# Shaping a nanobody against ribosomal protein bL21

The binder covers a patch of strands and loops on large ribosomal subunit protein bL21 from Katanobacteria, where polar and acidic side chains mingle with hydrophobic ones. It is a nanobody (VHH) that meets this surface through its CDR2 and CDR3 loops.

Target sequence: MEYAVLQINEKQYIVEKDKEYKVDKLHSMEGEILTFDSVLLYVNGETVEIGKPFANLSINATVVKHARSPKVVGMVYKAKGHRRSYGHRQDYTVLKVTDFTHTT

Starting nanobody: QVQLVESGGGLVQAGGSLRLSCAASGRTSDIKLVGWFRQAPGKERESVAAINWVTGRTHYADSVKGRFTISRDNSKNTVYLQMNSLKPEDTAVYYCAARTEYGVYSLHEFDYWGQGTQVTVSS

Every structure here, and every gain, loss or tie, is computed rather than measured. Residues are numbered sequentially along each chain, not by an antibody scheme. All substitutions are in the binder, and each mutant is built on and compared with the current lead, the best design so far.

## 1. N52→L/R99→K

N52 in CDR2 hydrogen-bonds to target D37, and R99 in CDR3 to target N9. Compared with the starting design, the mutant is predicted to bind more loosely.

It has no reliable modelled placement. Leucine cannot donate a hydrogen bond and lysine is shorter than arginine, so either link may suffer.

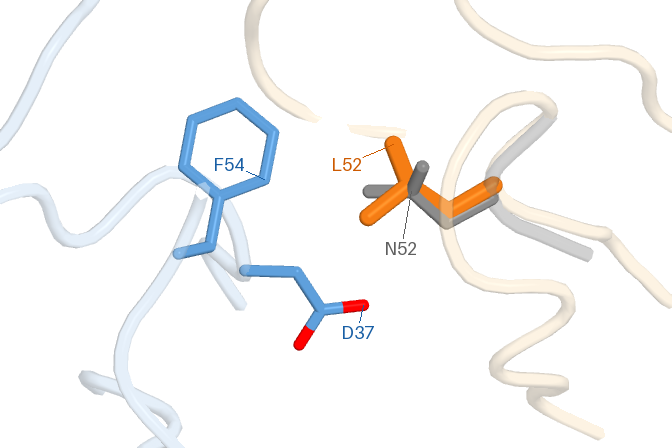
N52→L beside target D37 and F54, with the old side chain gray, the new one orange and target residues blue. Dashes in these pictures mark polar contacts in a single prediction; only those that persist from model to model count as bonds in the text.

## 2. R57→N/E109→V

R57 in CDR2 hydrogen-bonds to target N56 and the backbone of D37 and A55. E109 in CDR3 bonds to target H27 and S28. It would seem that these substitutions leave predicted affinity far lower.

The complex is poorly defined. Asparagine lacks arginine's reach and valine's side chain cannot hydrogen-bond, so two polar networks are probably disrupted together.

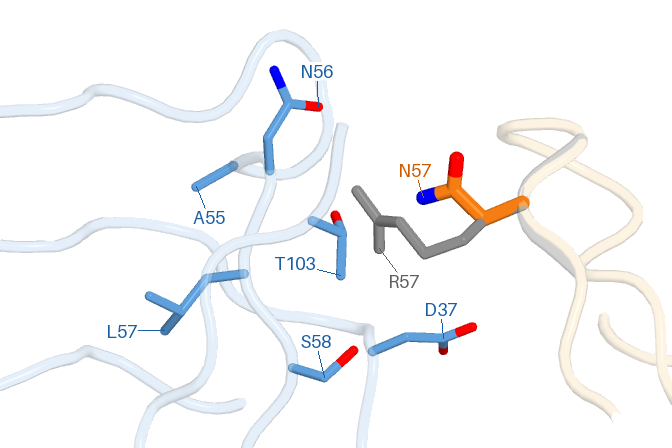
R57→N, overlaid on the earlier pose, near target D37, A55 and N56.

## 3. R57→K/Y105→S

R57 again changes, along with Y105 in CDR3, whose backbone bonds to that of target T35. Binding is expected to decrease relative to the current lead.

No dependable pose emerges. Lysine keeps the charge but may not reproduce arginine's spread of hydrogen bonds, though losing the tyrosine ring could also be responsible.

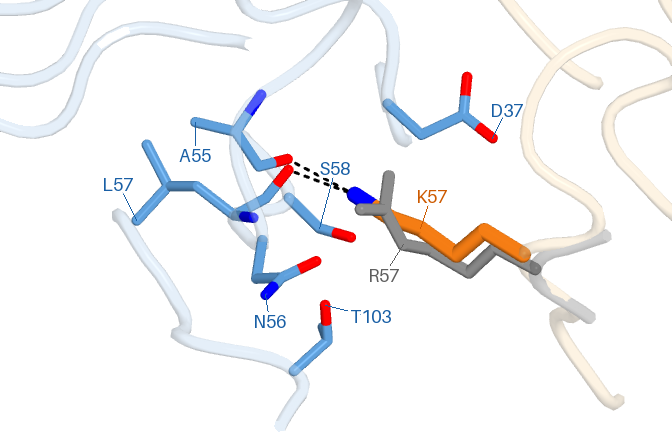
R57→K near target D37, A55 and N56.

## 4. R57→G/Y105→K

The same positions change: R57, spanning target D37, A55, N56 and T103, and Y105, paired with target T35. The predicted affinity trails that of the current lead by a wide margin.

The binder's position is uncertain. Glycine removes the whole arginine side chain, a plausible cause that cannot be separated from the new lysine.

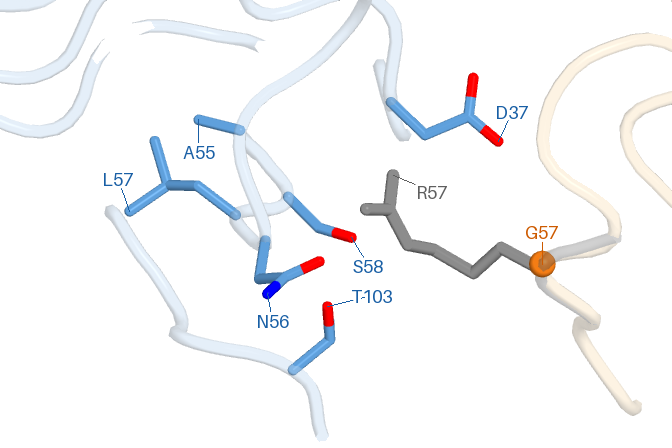
R57→G, overlaid on the earlier pose, near target D37, N56 and T103.

## 5. S106→R

S106 in CDR3 hydrogen-bonds to target S28 and E32. Arginine here produces looser predicted binding.

The model cannot settle on a pose. Although a positive charge might complement target E32, the space may be too tight for a long side chain.

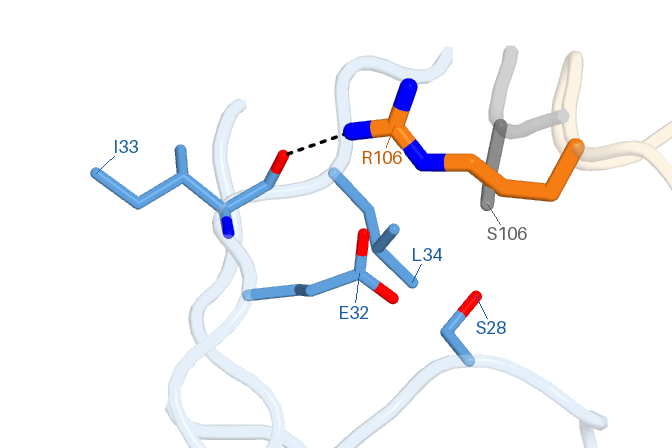
S106→R near target S28, E32 and L34.

## 6. G103→S

G103 in CDR3 makes a backbone hydrogen bond with the backbone of target D37. Serine appears to leave predicted affinity much lower.

No convincing complex forms in the model. Glycine may permit a close approach or a backbone shape that even serine obstructs.

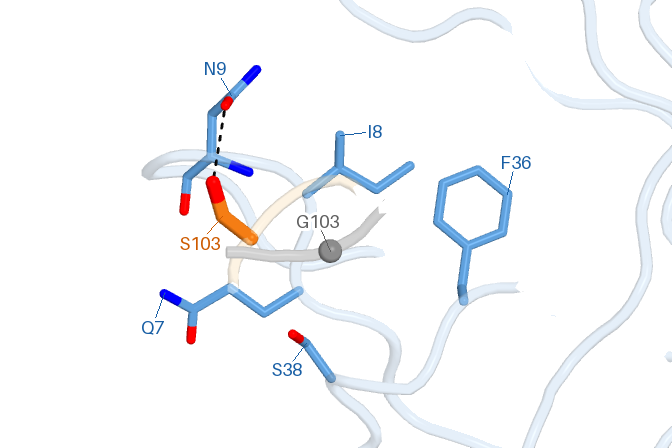
G103→S near target Q7, N9, F36 and S38.

## 7. T55→V/S106→G

T55 in CDR2 rests against target F54, while S106 bonds to target S28 and E32. With this mutant, binding is expected to increase, and it becomes the current lead.

V55 contacts both target P53 and F54, G106 only grazes target S28, E32 and L34, and binder R57 gains a salt bridge to target D37. Valine plausibly suits its nonpolar neighbours better than threonine, while glycine may let CDR3 relax. Neither substitution can be credited alone.

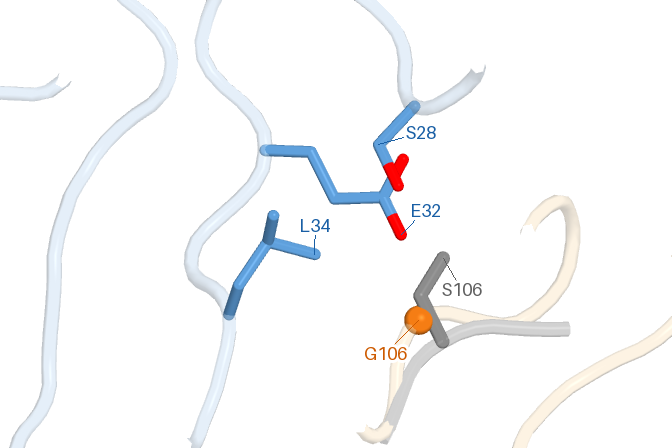
S106→G near target S28, E32 and L34.

## 8. V104→G

V104 in CDR3 lies against target L34 and F36. The predicted affinity conferred by glycine far exceeds that of the current lead, so it is carried forward.

G104 just brushes target T35 and F36. Binder Y102 picks up contact with target S38, but binder V54 leaves target F54, and binder R57 loses packing and a backbone bond with target D37. These contacts do not explain so large a gain. Perhaps glycine relieves strain or crowding in the loop.

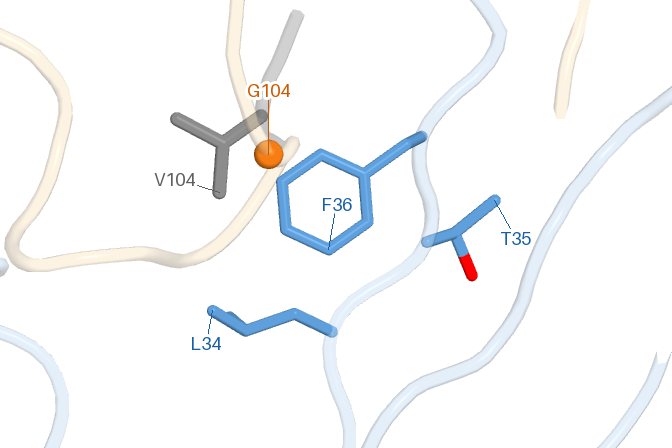
V104→G near target L34, T35 and F36.

## 9. E101→T/Y102→F

In CDR3, E101 touches target N9, while Y102 bonds to the N9 backbone and contacts target Q7, S38 and F54. The pair produces tighter predicted binding and joins the current lead.

T101 adds a hydrogen bond to target N9. F102 keeps the backbone bond and the contacts with target S38 and F54, but not Q7. Threonine also removes a negative charge that sat near target E10 in the starting design. That may help, although the two substitutions are not separated.

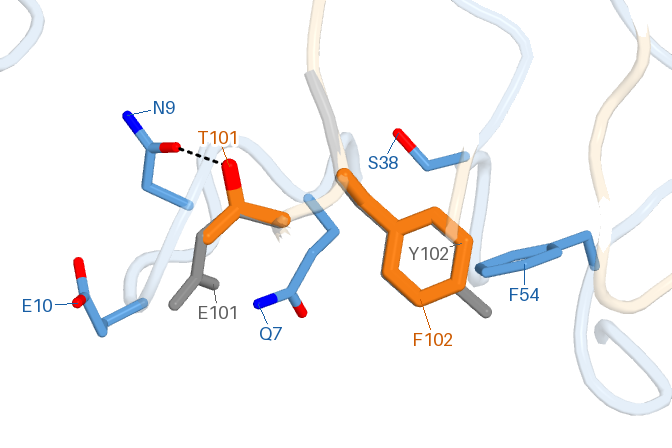
E101→T/Y102→F near target N9, E10, S38 and F54.

## 10. R57→F/Y105→P

R57 now hydrogen-bonds to target A55, N56 and T103. Y105 bonds to target D37 as well as the T35 backbone. These substitutions seem to leave predicted affinity far lower.

The pose is unresolved. Phenylalanine cannot replace arginine's hydrogen bonds, and proline lacks a backbone NH, which may break the pairing with target T35.

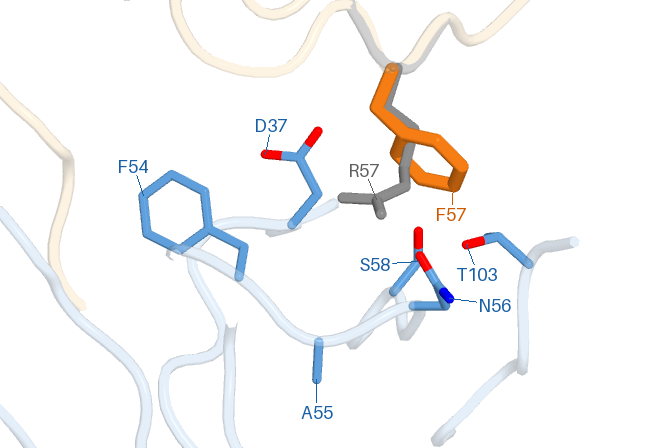
R57→F, overlaid on the earlier pose, near target A55, N56 and T103.

## 11. R57→N/L107→N

R57 holds the same network, whereas L107 in CDR3 only skims target E32. Binding is expected to drop sharply relative to the current lead.

N57 retains just a faint contact with target D37, and N107 has no stable partner. The lost arginine bonds are the likelier cause, though leucine may also support the loop's shape.

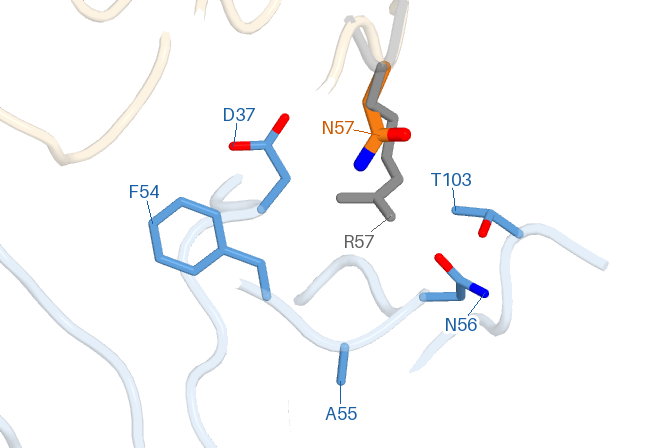
R57→N near target D37, A55, N56 and T103.

## 12. Y105→W/G106→K

Y105 engages target T35 and D37, and G106 sits lightly against target S28, E32 and L34. The mutant's predicted affinity falls well behind the current lead's.

No trustworthy placement is found. Tryptophan lacks the tyrosine hydroxyl, and lysine may crowd position 106, as arginine seemed to.

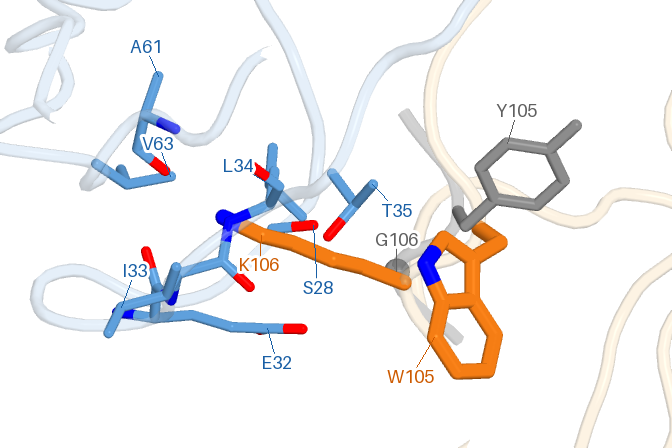
Y105→W/G106→K, overlaid on the earlier pose, near target S28, E32, L34 and T35.

## 13. Y105→L

Y105, which contacts target T35 and D37, now changes alone. Leucine produces looser predicted binding.

L105 keeps the backbone bond and leans on target T35, but no longer reaches D37. Binder R57 regains its bond to the target D37 backbone, apparently without compensating. This suggests that tyrosine's ring and hydroxyl contribute beyond the backbone pairing.

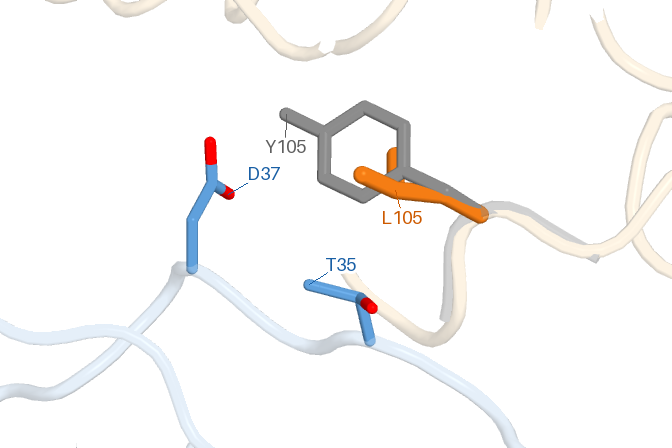
Y105→L beside target T35 and D37.

## 14. N52→S/E109→P

N52 bonds to target D37, while E109 touches target L26 and bonds to H27 and S28. It would seem that the pair leaves predicted affinity much lower.

The binding mode is unclear. Serine may be too short to reach target D37, and proline both removes the carboxylate and constrains CDR3.

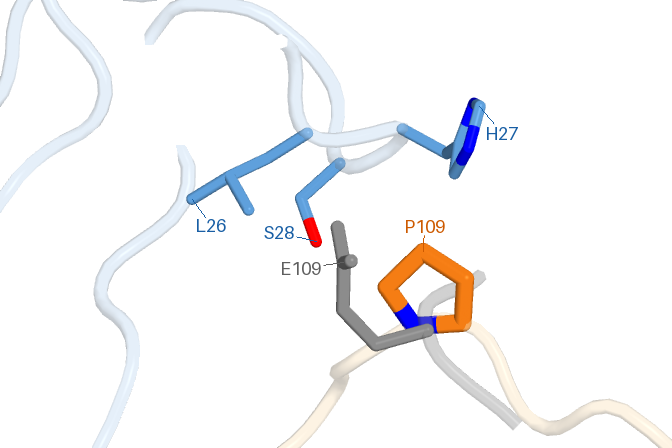
E109→P, overlaid on the earlier pose, near target L26, H27 and S28.

## 15. G106→M/E109→L

G106 lies near target S28, E32 and L34, and E109 grips the target's L26–S28 loop. Binding is expected to decrease steeply.

The model gives no firm pose. Methionine may overfill position 106, while leucine cannot accept hydrogen bonds from the target backbone as glutamate can.

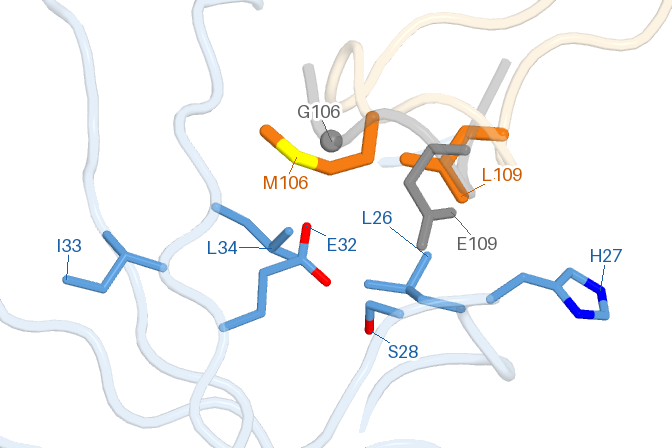
G106→M/E109→L near target L26, H27, S28 and E32.

## 16. T101→D/F102→P

Both T101 and F102 bond to target N9, and the ring contacts target S38 and F54. The predicted affinity trails far behind that of the current lead.

D101 scarcely meets target N9. P102 keeps the backbone bond and touches target Q7, but gives up S38 and F54. Elsewhere, binder R57 forms a salt bridge with target D37 and binder Y105 contacts target T35. These gains probably cannot offset the lost ring, the lost threonine bond and a negative charge restored near target E10.

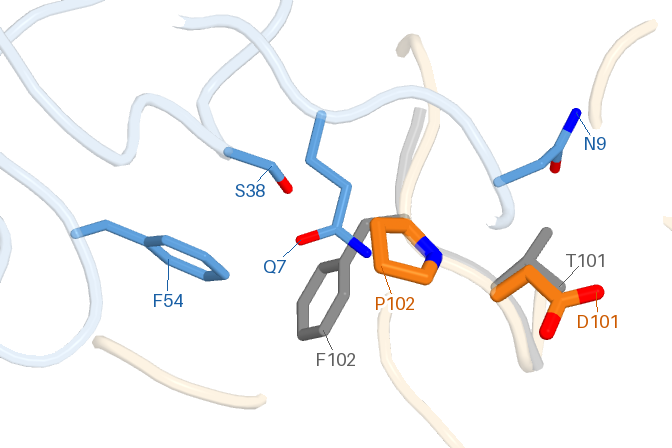
T101→D/F102→P near target Q7, N9, S38 and F54.

## 17. F102→L/G104→R

F102 rests against target S38 and F54, and G104 passes close to target T35 and F36. The mutant produces far looser predicted binding.

Its placement is unreliable. Arginine probably fits poorly where even valine is less favorable than glycine, and leucine may be a weak substitute for the ring.

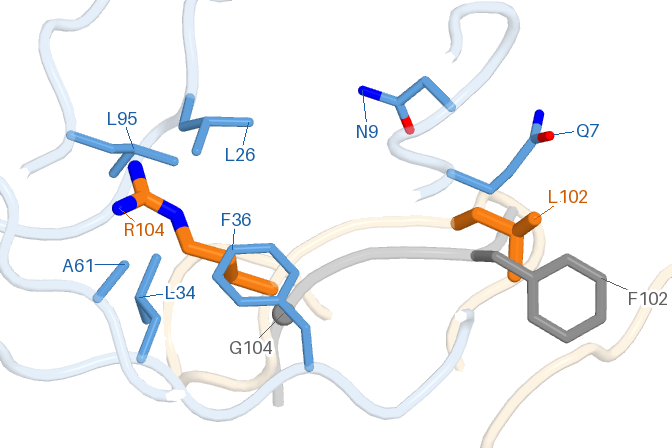
F102→L/G104→R, overlaid on the earlier pose, near target N9, L34 and F36.

## What the predictions favor

The best design is mutant 9, carrying T55→V/E101→T/Y102→F/V104→G/S106→G. It has a confidently modelled interface and is predicted to bind far better than the starting nanobody.

Final nanobody: QVQLVESGGGLVQAGGSLRLSCAASGRTSDIKLVGWFRQAPGKERESVAAINWVVGRTHYADSVKGRFTISRDNSKNTVYLQMNSLKPEDTAVYYCAARTTFGGYGLHEFDYWGQGTQVTVSS

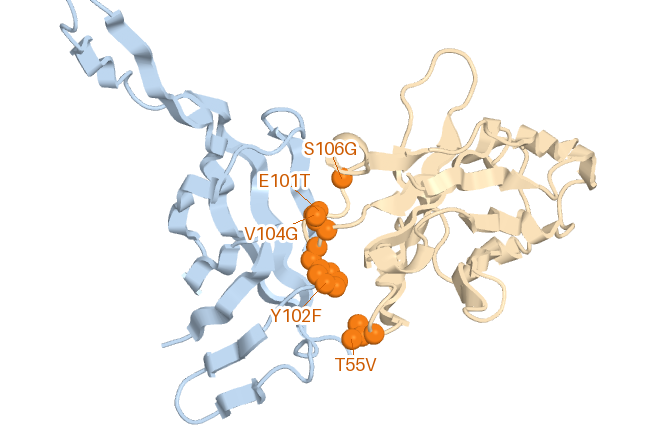
The final complex, with the target pale blue, the binder pale orange and the side chains that differ from the start as orange spheres.

The predictions favor a compact CDR3 running along the target's T35–D37 stretch, with glycine at binder positions 103, 104 and 106 and tyrosine at 105. Single substitutions support the choices at 103, 104 and 105, and argue against arginine at 106.

The other preferences rest on paired substitutions and modelled contacts. Target D37 takes hydrogen bonds from binder N52, H59 and Y105, and target N9 from binder R99, T101 and F102. Target F54 suits nonpolar partners, here binder V55 and the ring of F102. At the edges, binder R57 offers long-reaching donors to target A55, N56 and T103, while binder E109 offers a carboxylate to target H27 and S28.

The models discourage bulk at the three glycines, an acidic residue at 101, proline in the contacting part of CDR3, and any replacement of R57 or E109 that gives up their hydrogen bonds.